# Nanobody substitutions against a Gcp-like domain protein

An arginine on a helix, close to a phenylalanine, marks this site on the Gcp-like domain-containing protein of Candidatus Saccharibacteria. The site continues along a helical face to a histidine and takes in a neighboring loop of acidic and hydrophobic residues. The binder is a 112-residue nanobody (VHH), numbered sequentially along its chain. Every structure and binding effect described here is a model prediction, and none is an experimental finding.

Target sequence: MIVLWNSAEMTVQLTLIDGDKRTDYEWVAERNLARDMLAYLRDRLAENEASFADISGIGVFRGPGSFTGLRIGLAVLNTIAHEQRIPIVGVTGDAWREECLARLQNGRNDEIVLPEYGAEARITKPRK

Starting nanobody: EVQLVESGGGLVQAGGSLRLSCVASGITISLIIMAWYRQPPGNERDWVATILGDRTKYADSVKGRFTVSRDNAKNTLYLQMNSLEPEDTATYYCWDLARDIWGQGTLVTVSS

Here is the predicted structure of the unmutated complex.
Amino acid sequence: MIVLWNSAEMTVQLTLIDGDKRTDYEWVAERNLARDMLAYLRDRLAENEASFADISGIGVFRGPGSFTGLRIGLAVLNTIAHEQRIPIVGVTGDAWREECLARLQNGRNDEIVLPEYGAEARITKPRK
Amino acid sequence: EVQLVESGGGLVQAGGSLRLSCVASGITISLIIMAWYRQPPGNERDWVATILGDRTKYADSVKGRFTVSRDNAKNTLYLQMNSLEPEDTATYYCWDLARDIWGQGTLVTVSS
């Protein structure tokens, strides 16, 4: 089972790939992403008769987009990838699902994926 | 409250070494993603290194010269900087990814 995740905007996009079967989900998480993301992912996996143990690869859209949404999504997914020793890849661009799949199929593992900050974050001083 | 406090910056000659520290309070750093960034004078903040558990990742510009590590007993993140070059001159920051919390920064100046 491959997990493809995008929380760069208010509507989270989740795609589950099981061989040649693809299942797409959308979730309007709003302010609840940090609280609910693990349960949401667990429940969507269970609807496909899977658990976290069945994840074989993770693809993530790393930005640009909502800093909070990207950060929360990546914090959770990096931790799953580390604890379960599964590959994770992070990409940008509109074809992010296809690019993530291609990289995972080629055996690529980014190990840790960071969000791509927008131009404001790259130029500004630390917030405090 | 979560706080990050960097230290260990200073003036060093090219080819020298420095070790930066980032002391964390209010969180346990052994279980989270921590990173080092740097901001050269008049430039954007650049990624330097990241650590999660036993995994580390480095920017190409510092690979082989810089090492990130952690002392869990002191709840402290380190950046060992060797073979320093004038281009390494910057304010160095540690960062908690999950909480989006930065330290105040510590200045490193590398003279030629």

At the start, the binder's CDR3 lies against target Phe67, Arg71 and Pro115, while CDR2 meets target Asn78, His82 and the loop from Asp110 to Ile112. Binder Ile33 in CDR1 touches target Asn78, and the framework reaches target Leu114 and the C-terminal tail. Each trial modifies the best design so far and is compared with it.

## 1. Leu97Phe/Ala98Leu

Predicted binding after Leu97Phe/Ala98Leu is weaker. In the starting CDR3, Leu97 rests against the target's Arg71 and Pro115, and the backbone of Ala98 hydrogen-bonds to that arginine. The variant cannot be placed reliably on the target. Enlarging two neighbors at once may crowd the helix, though either could be responsible.

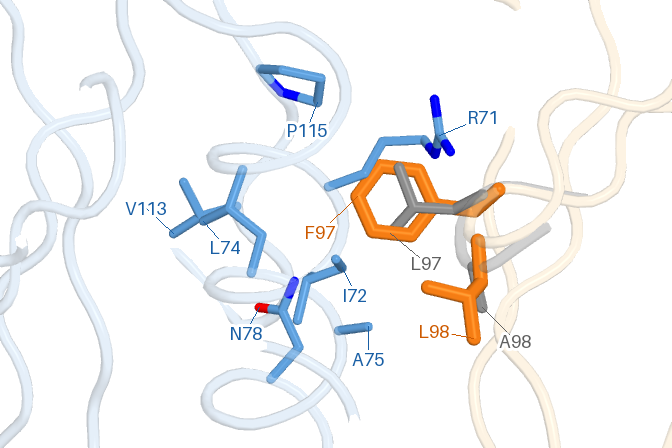
Leu97Phe/Ala98Leu near target Arg71, Ala75 and Pro115, with old side chains in gray, new ones in orange and target residues in blue. Dashes in these pictures mark polar contacts in a single prediction; some don't hold up in repeat predictions, and the text doesn't count them.

## 2. Thr50Lys/Trp95His

With Thr50Lys/Trp95His, modelled affinity for the target worsens. Thr50 in CDR2 normally touches target Ile112, and Trp95 in CDR3 covers target Phe67 and Pro115. No dependable binding mode emerges. Both changes plausibly suit these hydrophobic partners poorly, since lysine brings a charge and histidine offers a smaller, more polar ring.

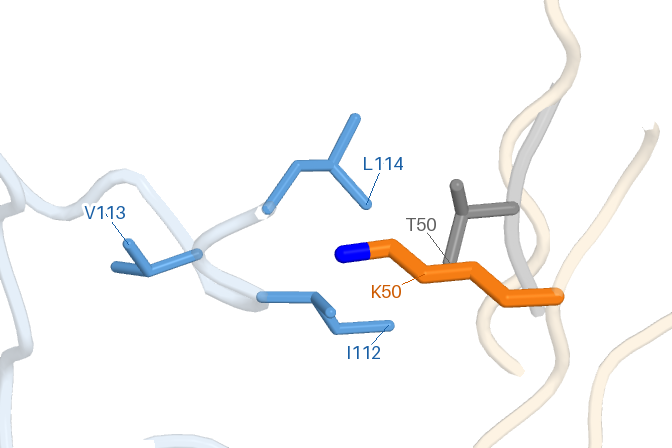
Thr50Lys beside target Ile112, Val113 and Leu114.

## 3. Gly53Leu/Trp95Leu

Introducing Gly53Leu/Trp95Leu lowers the binder's predicted affinity. Gly53 in CDR2 only grazes target His82, whereas Trp95 lies against target Phe67 and Pro115. The variant's position is uncertain. Losing the broad indole surface could explain the result, as could losing glycine's backbone freedom in the CDR2 turn.

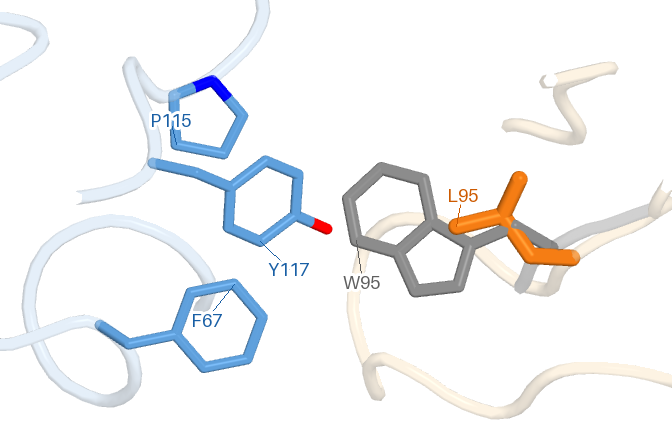
Trp95Leu, overlaid on the earlier design's pose, with target Phe67, Pro115 and Tyr117.

## 4. Ala98Asp

Computed binding after Ala98Asp is weaker. Ala98 holds target Arg71 through its backbone, which aspartate could also do, and a negative charge near arginine looks reasonable. Yet the model finds no convincing placement in this background, and the contacts do not say why. The starting design remains the best so far.

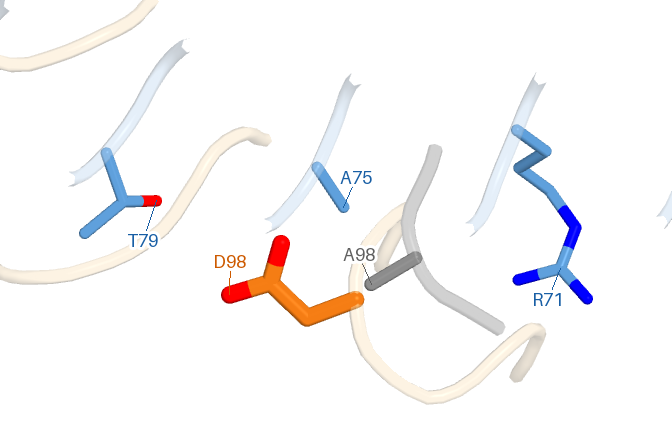
Ala98Asp near target Arg71, Ala75 and Thr79.

## 5. Thr50Leu/Leu52Tyr

For Thr50Leu/Leu52Tyr, expected affinity declines. Both CDR2 positions originally touch target Ile112, and Leu52 also reaches target Asn78 and His82. The enlarged pair yields no trustworthy complex. There may be too little room between the target's helix and loop for both, but their effects cannot be separated.

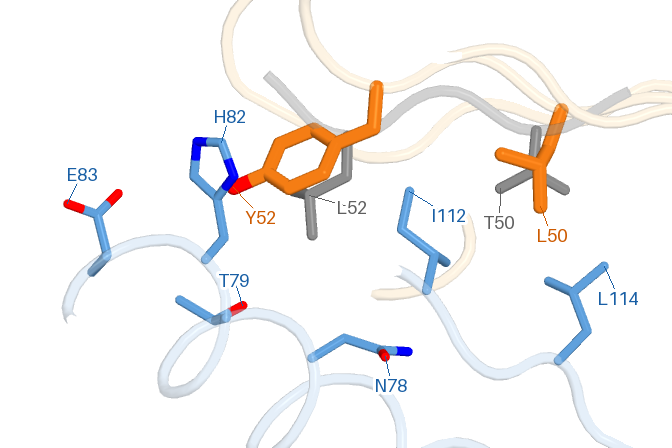
Thr50Leu/Leu52Tyr with target Asn78, His82, Ile112 and Leu114.

## 6. Thr50Ala/Leu97Met

Introducing Thr50Ala/Leu97Met greatly raises predicted affinity. Where Thr50 touched only target Ile112, the smaller Ala50 meets Leu114 as well. Leu97 lay against target Arg71 and Pro115; Met97 reaches Leu74, Ala75 and Leu114 and hydrogen-bonds to Arg71 through its backbone. Binder Arg55 also settles against target Glu111, and binder Trp95 against target Arg71.

A small residue at 50 may let the loop approach, while flexible methionine fits along the helix. The credit belongs to the pair, and both are carried forward.

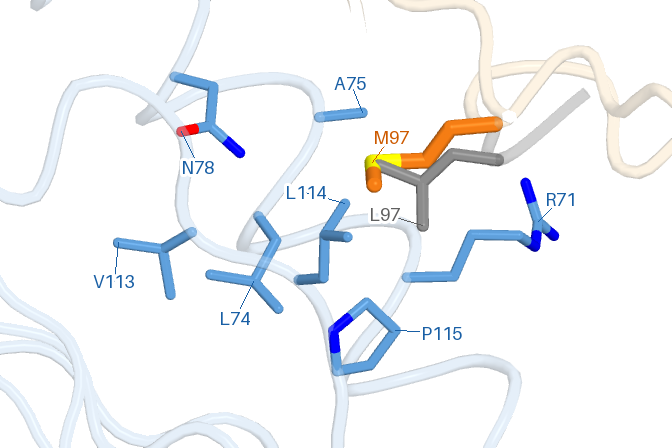
Leu97Met among target Arg71, Leu74, Ala75 and Leu114.

## 7. Ile33Thr

Predicted binding after Ile33Thr is stronger. Ile33 in CDR1 pressed against target Asn78, whereas Thr33 only brushes Asn78 and Ile112. Elsewhere, framework Glu44 gains a salt bridge with target Arg122. Trimming a hydrophobic side chain beside a polar asparagine may let the binder seat more comfortably. Thr33 joins the best design so far.

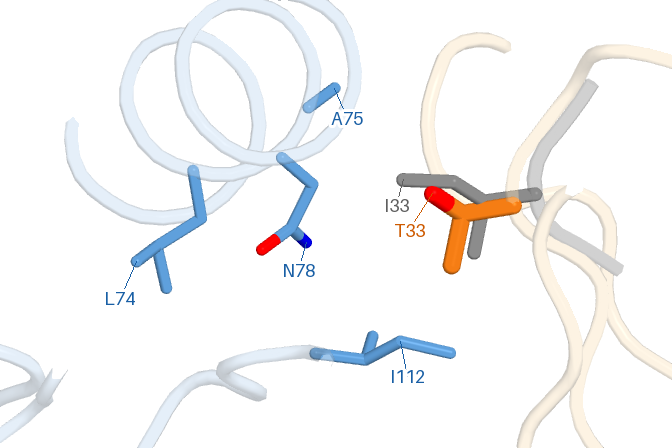
Ile33Thr near target Ala75, Asn78 and Ile112.

## 8. Ala50Phe/Arg99Asp

With Ala50Phe/Arg99Asp, modelled affinity worsens sharply. Ala50 sits against target Ile112 and Leu114, while Arg99 in CDR3 has only a glancing contact with target Arg71. The variant has no reliable docked arrangement. A phenyl ring may overfill the space at 50, although the charge reversal at 99 could also contribute.

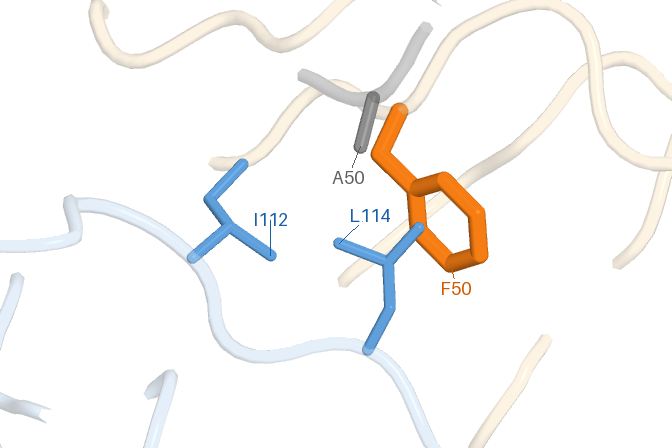
Ala50Phe facing target Ile112 and Leu114.

## 9. Arg55Lys/Ala98Lys

Introducing Arg55Lys/Ala98Lys greatly lowers computed affinity. In the best design so far, Arg55 in CDR2 hydrogen-bonds to the backbone of target Ala81, Ile86 and Glu111, forms a salt bridge with Glu111, and lies along His82 and Ile112. Lys55 keeps only faint contacts. Binder Asp54 loses its hydrogen bond to target His82, and binder Glu44 its bridge to target Arg122.

Lys98 retains the backbone bond to target Arg71 and adds contact with Ala75, though it puts like charges close together. The likelier problem is that lysine at 55 cannot reproduce arginine's spread of hydrogen-bond donors, but this pair does not isolate it.

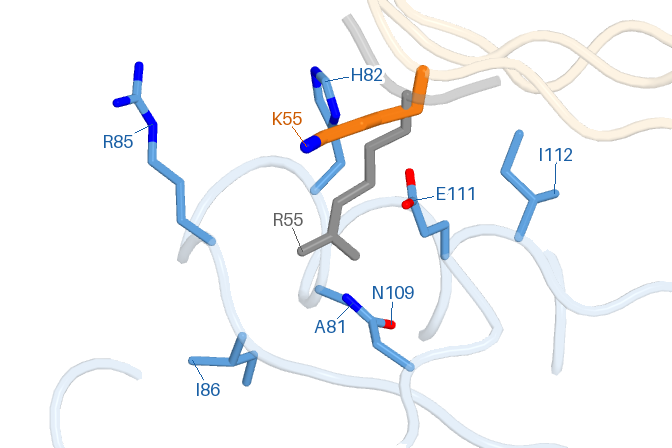
Arg55Lys among target Ala81, His82, Ile86 and Glu111.

## 10. Thr56Asn/Met97Glu

Expected binding after Thr56Asn/Met97Glu is much weaker. Thr56 in CDR2 merely skims target Glu111 and Ile112, while Met97 lies among target Leu74, Ala75, Leu114 and Pro115. The model cannot settle on a complex. Burying a carboxylate in that hydrophobic patch is the more plausible cost, although Asn56 may play a part.

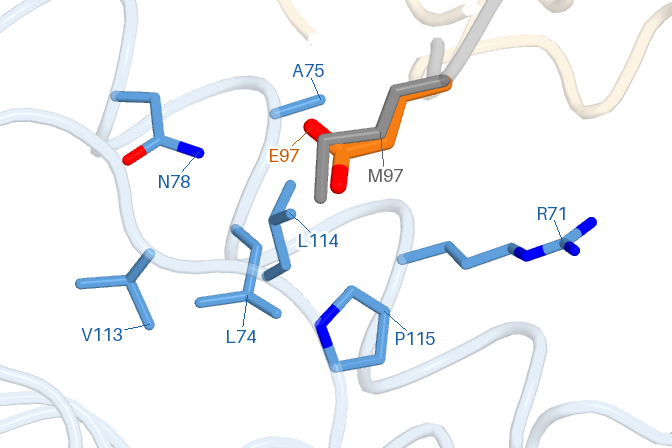
Met97Glu with target Arg71, Leu74, Leu114 and Pro115.

## 11. Thr33Ser/Leu52Ala

For Thr33Ser/Leu52Ala, predicted affinity drops steeply. Like threonine, Ser33 makes only light contacts, now with target Ala75 and Asn78. Ala52 keeps target Ile112 but gives up leucine's reach to Asn78 and His82. Binder Ala50 and Met97 both lose target Leu114, and binder Asp54 loses its bond to target His82. Shrinking both side chains probably leaves this part of the interface underfilled.

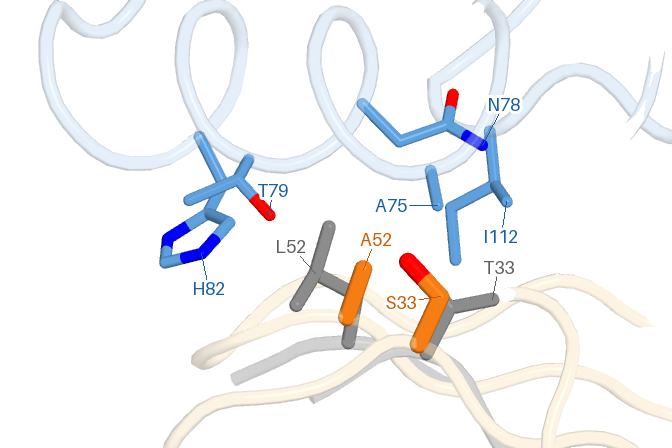
Thr33Ser/Leu52Ala near target Asn78, His82 and Ile112.

## 12. Met97Phe

Introducing Met97Phe greatly lowers modelled affinity. Phe97 preserves the backbone bond to target Arg71 and the contacts with Leu74, Ala75, Leu114 and Pro115, and even leans against Arg71. The contacts therefore do not explain the loss. A rigid ring may fit less comfortably than methionine's flexible chain, despite touching the same neighbors.

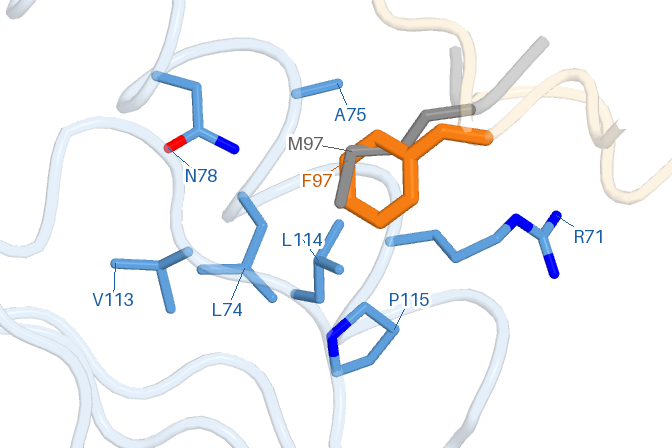
Met97Phe among target Arg71, Leu74, Ala75 and Pro115.

## 13. Ile51Trp/Asp100Tyr

Computed binding after Ile51Trp/Asp100Tyr is much weaker. Ile51 in CDR2 makes marginal contact with target Ile112, and Asp100 in CDR3 rests against target Phe67 and Arg71. The variant gives no credible bound structure. Tryptophan could disturb the base of CDR2, while tyrosine removes a negative charge beside the target's arginine; either might account for the result.

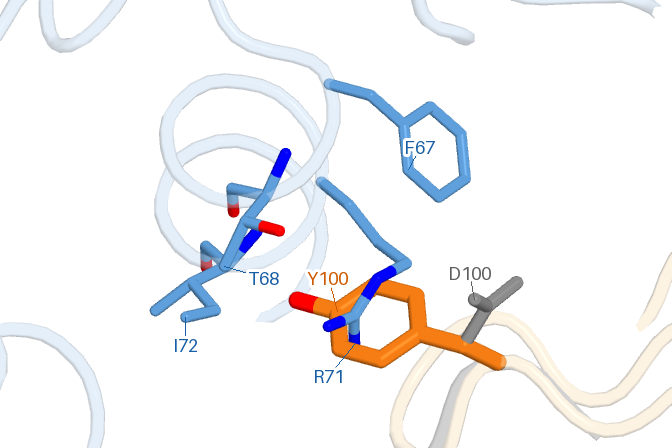
Asp100Tyr, overlaid on the earlier design's pose, near target Phe67 and Arg71.

## 14. Arg55Pro

With Arg55Pro, expected affinity worsens markedly, and the binder's placement becomes uncertain. Proline can supply neither Arg55's hydrogen bonds to the backbone of target Ala81, Ile86 and Glu111 nor its salt bridge to Glu111. This single substitution supports an anchoring role for arginine, although proline may also distort CDR2.

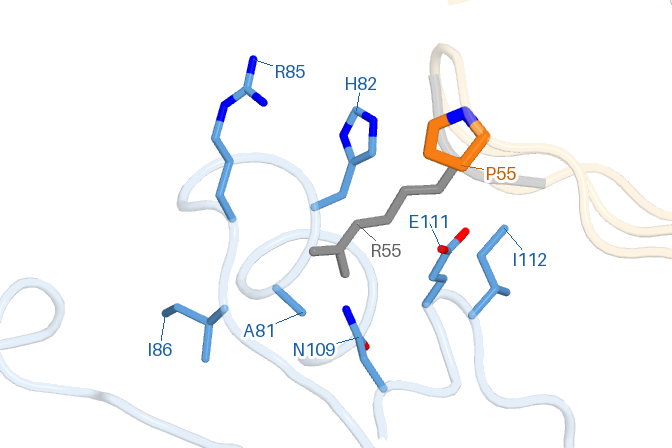
Arg55Pro with target Ala81, His82, Ile86 and Glu111.

## 15. Thr28Asn/Ala98Asp

Introducing Thr28Asn/Ala98Asp raises predicted affinity. Position 28 in CDR1 has no lasting target contact before or after. Asp98 keeps alanine's backbone bond to target Arg71, while binder Met97 gains contact with Arg71 and loses Leu114.

The new negative charge may complement the arginine, but no salt bridge appears. Ala98Asp alone was unfavorable in trial 4, so the difference may lie in the substitutions adopted since then or in Asn28. Both changes are carried forward.

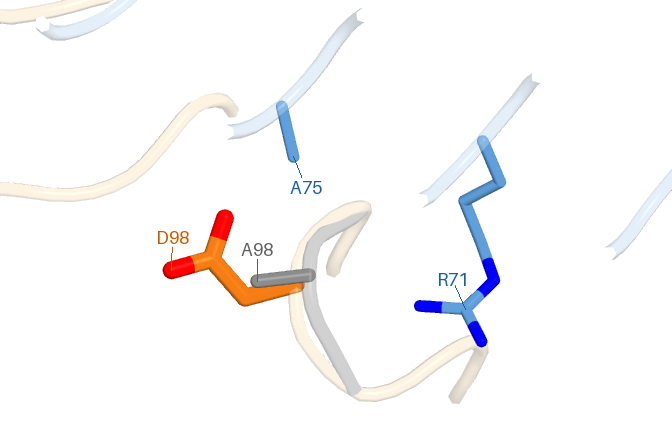
Ala98Asp beside target Arg71 and Ala75.

## 16. Leu31Lys

Predicted binding after Leu31Lys is about the same. Neither side chain at this CDR1 position makes sustained contact with the target, which probably explains why a charge is tolerated. The best design so far keeps Leu31.

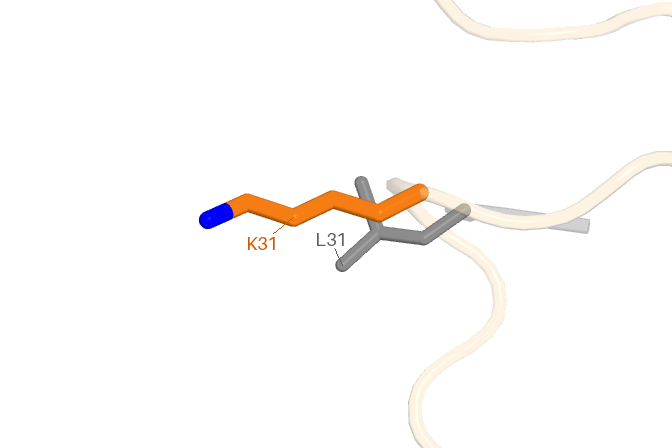
Leu31Lys, with no target residue close enough to be drawn.

## 17. Asp100Thr

For Asp100Thr, modelled affinity falls substantially. Asp100 lies against target Arg71; Thr100 touches both Arg71 and Phe67. However, binder Met97 loses its backbone bond to the arginine, and binder Lys57 shifts its hydrogen bond from the backbone of target Asp110 to that of Ile112, losing its packing against Ile112. As with tyrosine here, removing the negative charge may cost more than hydrophobic contact can repay.

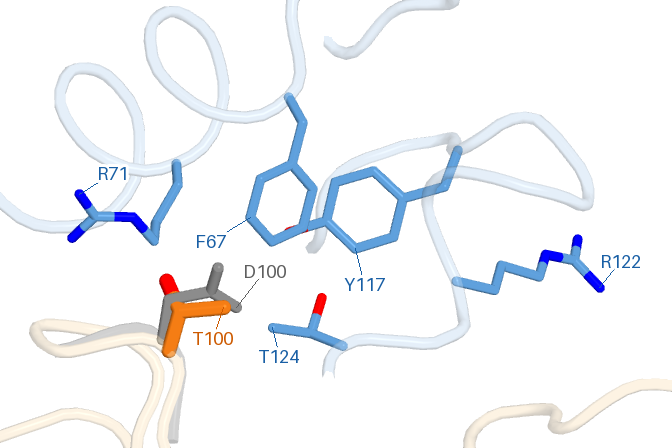
Asp100Thr near target Phe67, Arg71 and Tyr117.

## 18. Thr33Asn/Asp54Val

Introducing Thr33Asn/Asp54Val sharply lowers computed affinity. Thr33 lightly touches target Asn78, Ile112 and Leu114, while Asp54 in CDR2 now has both a hydrogen bond to target His82 and a salt bridge with Arg85. The variant cannot be positioned with confidence. Valine can make neither polar interaction, which is a plausible cause, though Asn33 is not tested separately.

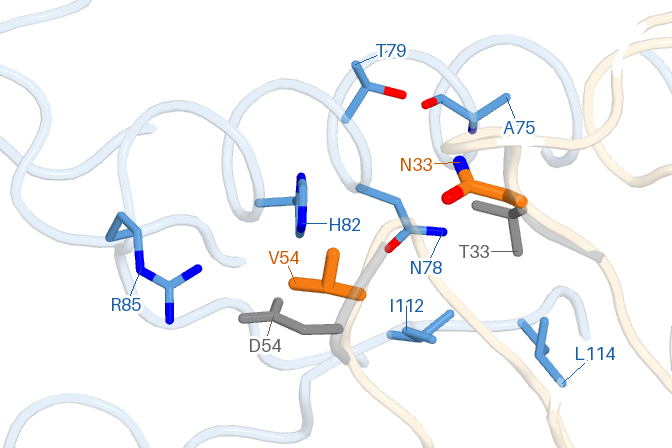
Thr33Asn/Asp54Val, overlaid on the earlier design's pose, with target Asn78, His82 and Arg85.

## 19. Ala50Phe/Ile51Gln

Expected binding after Ala50Phe/Ile51Gln is much weaker. Phe50 keeps alanine's contact with target Leu114 but loses Ile112, which Gln51 only grazes, as isoleucine did. The binder shifts: its Lys57 gains a bond to the backbone of target Ile112 and contact with Leu114, while its Arg55 loses the bonds to target Ala81 and Ile86. The ring may wedge CDR2 out of place, consistent with trial 8, though Gln51 could contribute.

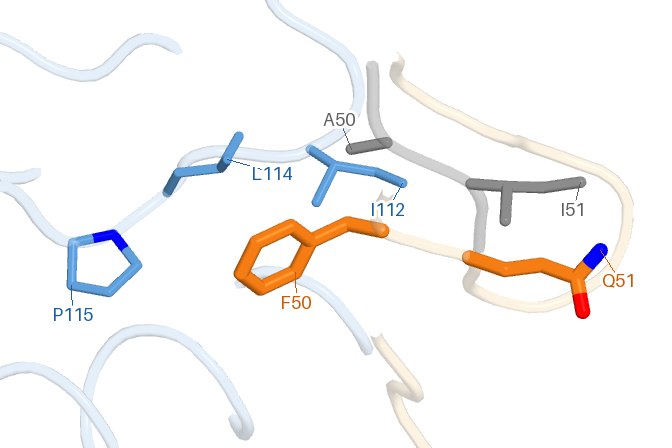
Ala50Phe/Ile51Gln beside target Ile112, Leu114 and Pro115.

## The best design and what the target favors

The overall best comes from trial 15 and carries Thr28Asn/Ile33Thr/Thr50Ala/Leu97Met/Ala98Asp. It is predicted to bind much more strongly than the starting nanobody, with a confidently modelled interface.

Final nanobody: EVQLVESGGGLVQAGGSLRLSCVASGINISLITMAWYRQPPGNERDWVAAILGDRTKYADSVKGRFTVSRDNAKNTLYLQMNSLEPEDTATYYCWDMDRDIWGQGTLVTVSS

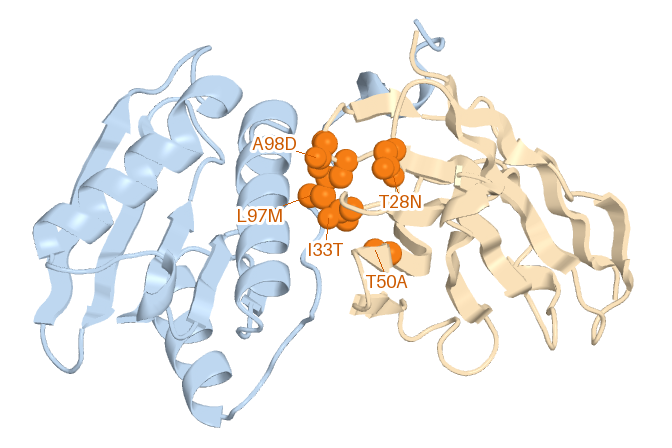
The final complex, with the target in pale blue, the binder in pale orange and side chains that differ from the start as orange spheres.

Around target Arg71, the predictions favor flexible, hydrophobic methionine at binder position 97, reaching target Leu74 and Ala75, and aspartate at 100. The backbones of binder residues 97 and 98 hydrogen-bond to the arginine, while binder Trp95 covers it and target Pro115. Aspartate at 98 appears in an improved design only in combination with other changes.

In CDR2, the predictions favor Arg55 for the target's backbone at Ala81, Ile86 and Glu111, and Asp54 for target His82 and Arg85. Binder Leu52 fills the space between target His82 and Ile112, and binder Lys57 bonds to the backbone of target Asp110. Small side chains suit binder position 50, facing target Ile112 and Leu114 alongside framework Trp47, and position 33, where threonine does better than isoleucine.

Single substitutions argue most clearly against phenylalanine at binder position 97, threonine at 100 and proline at 55. Paired ones suggest avoiding bulk at 50, a charge at 97, lysine at 55, and replacement of Leu52, Asp54 or Trp95. Throughout, the predictions favor a close fit that preserves the polar anchors over larger side chains that simply touch more of the target.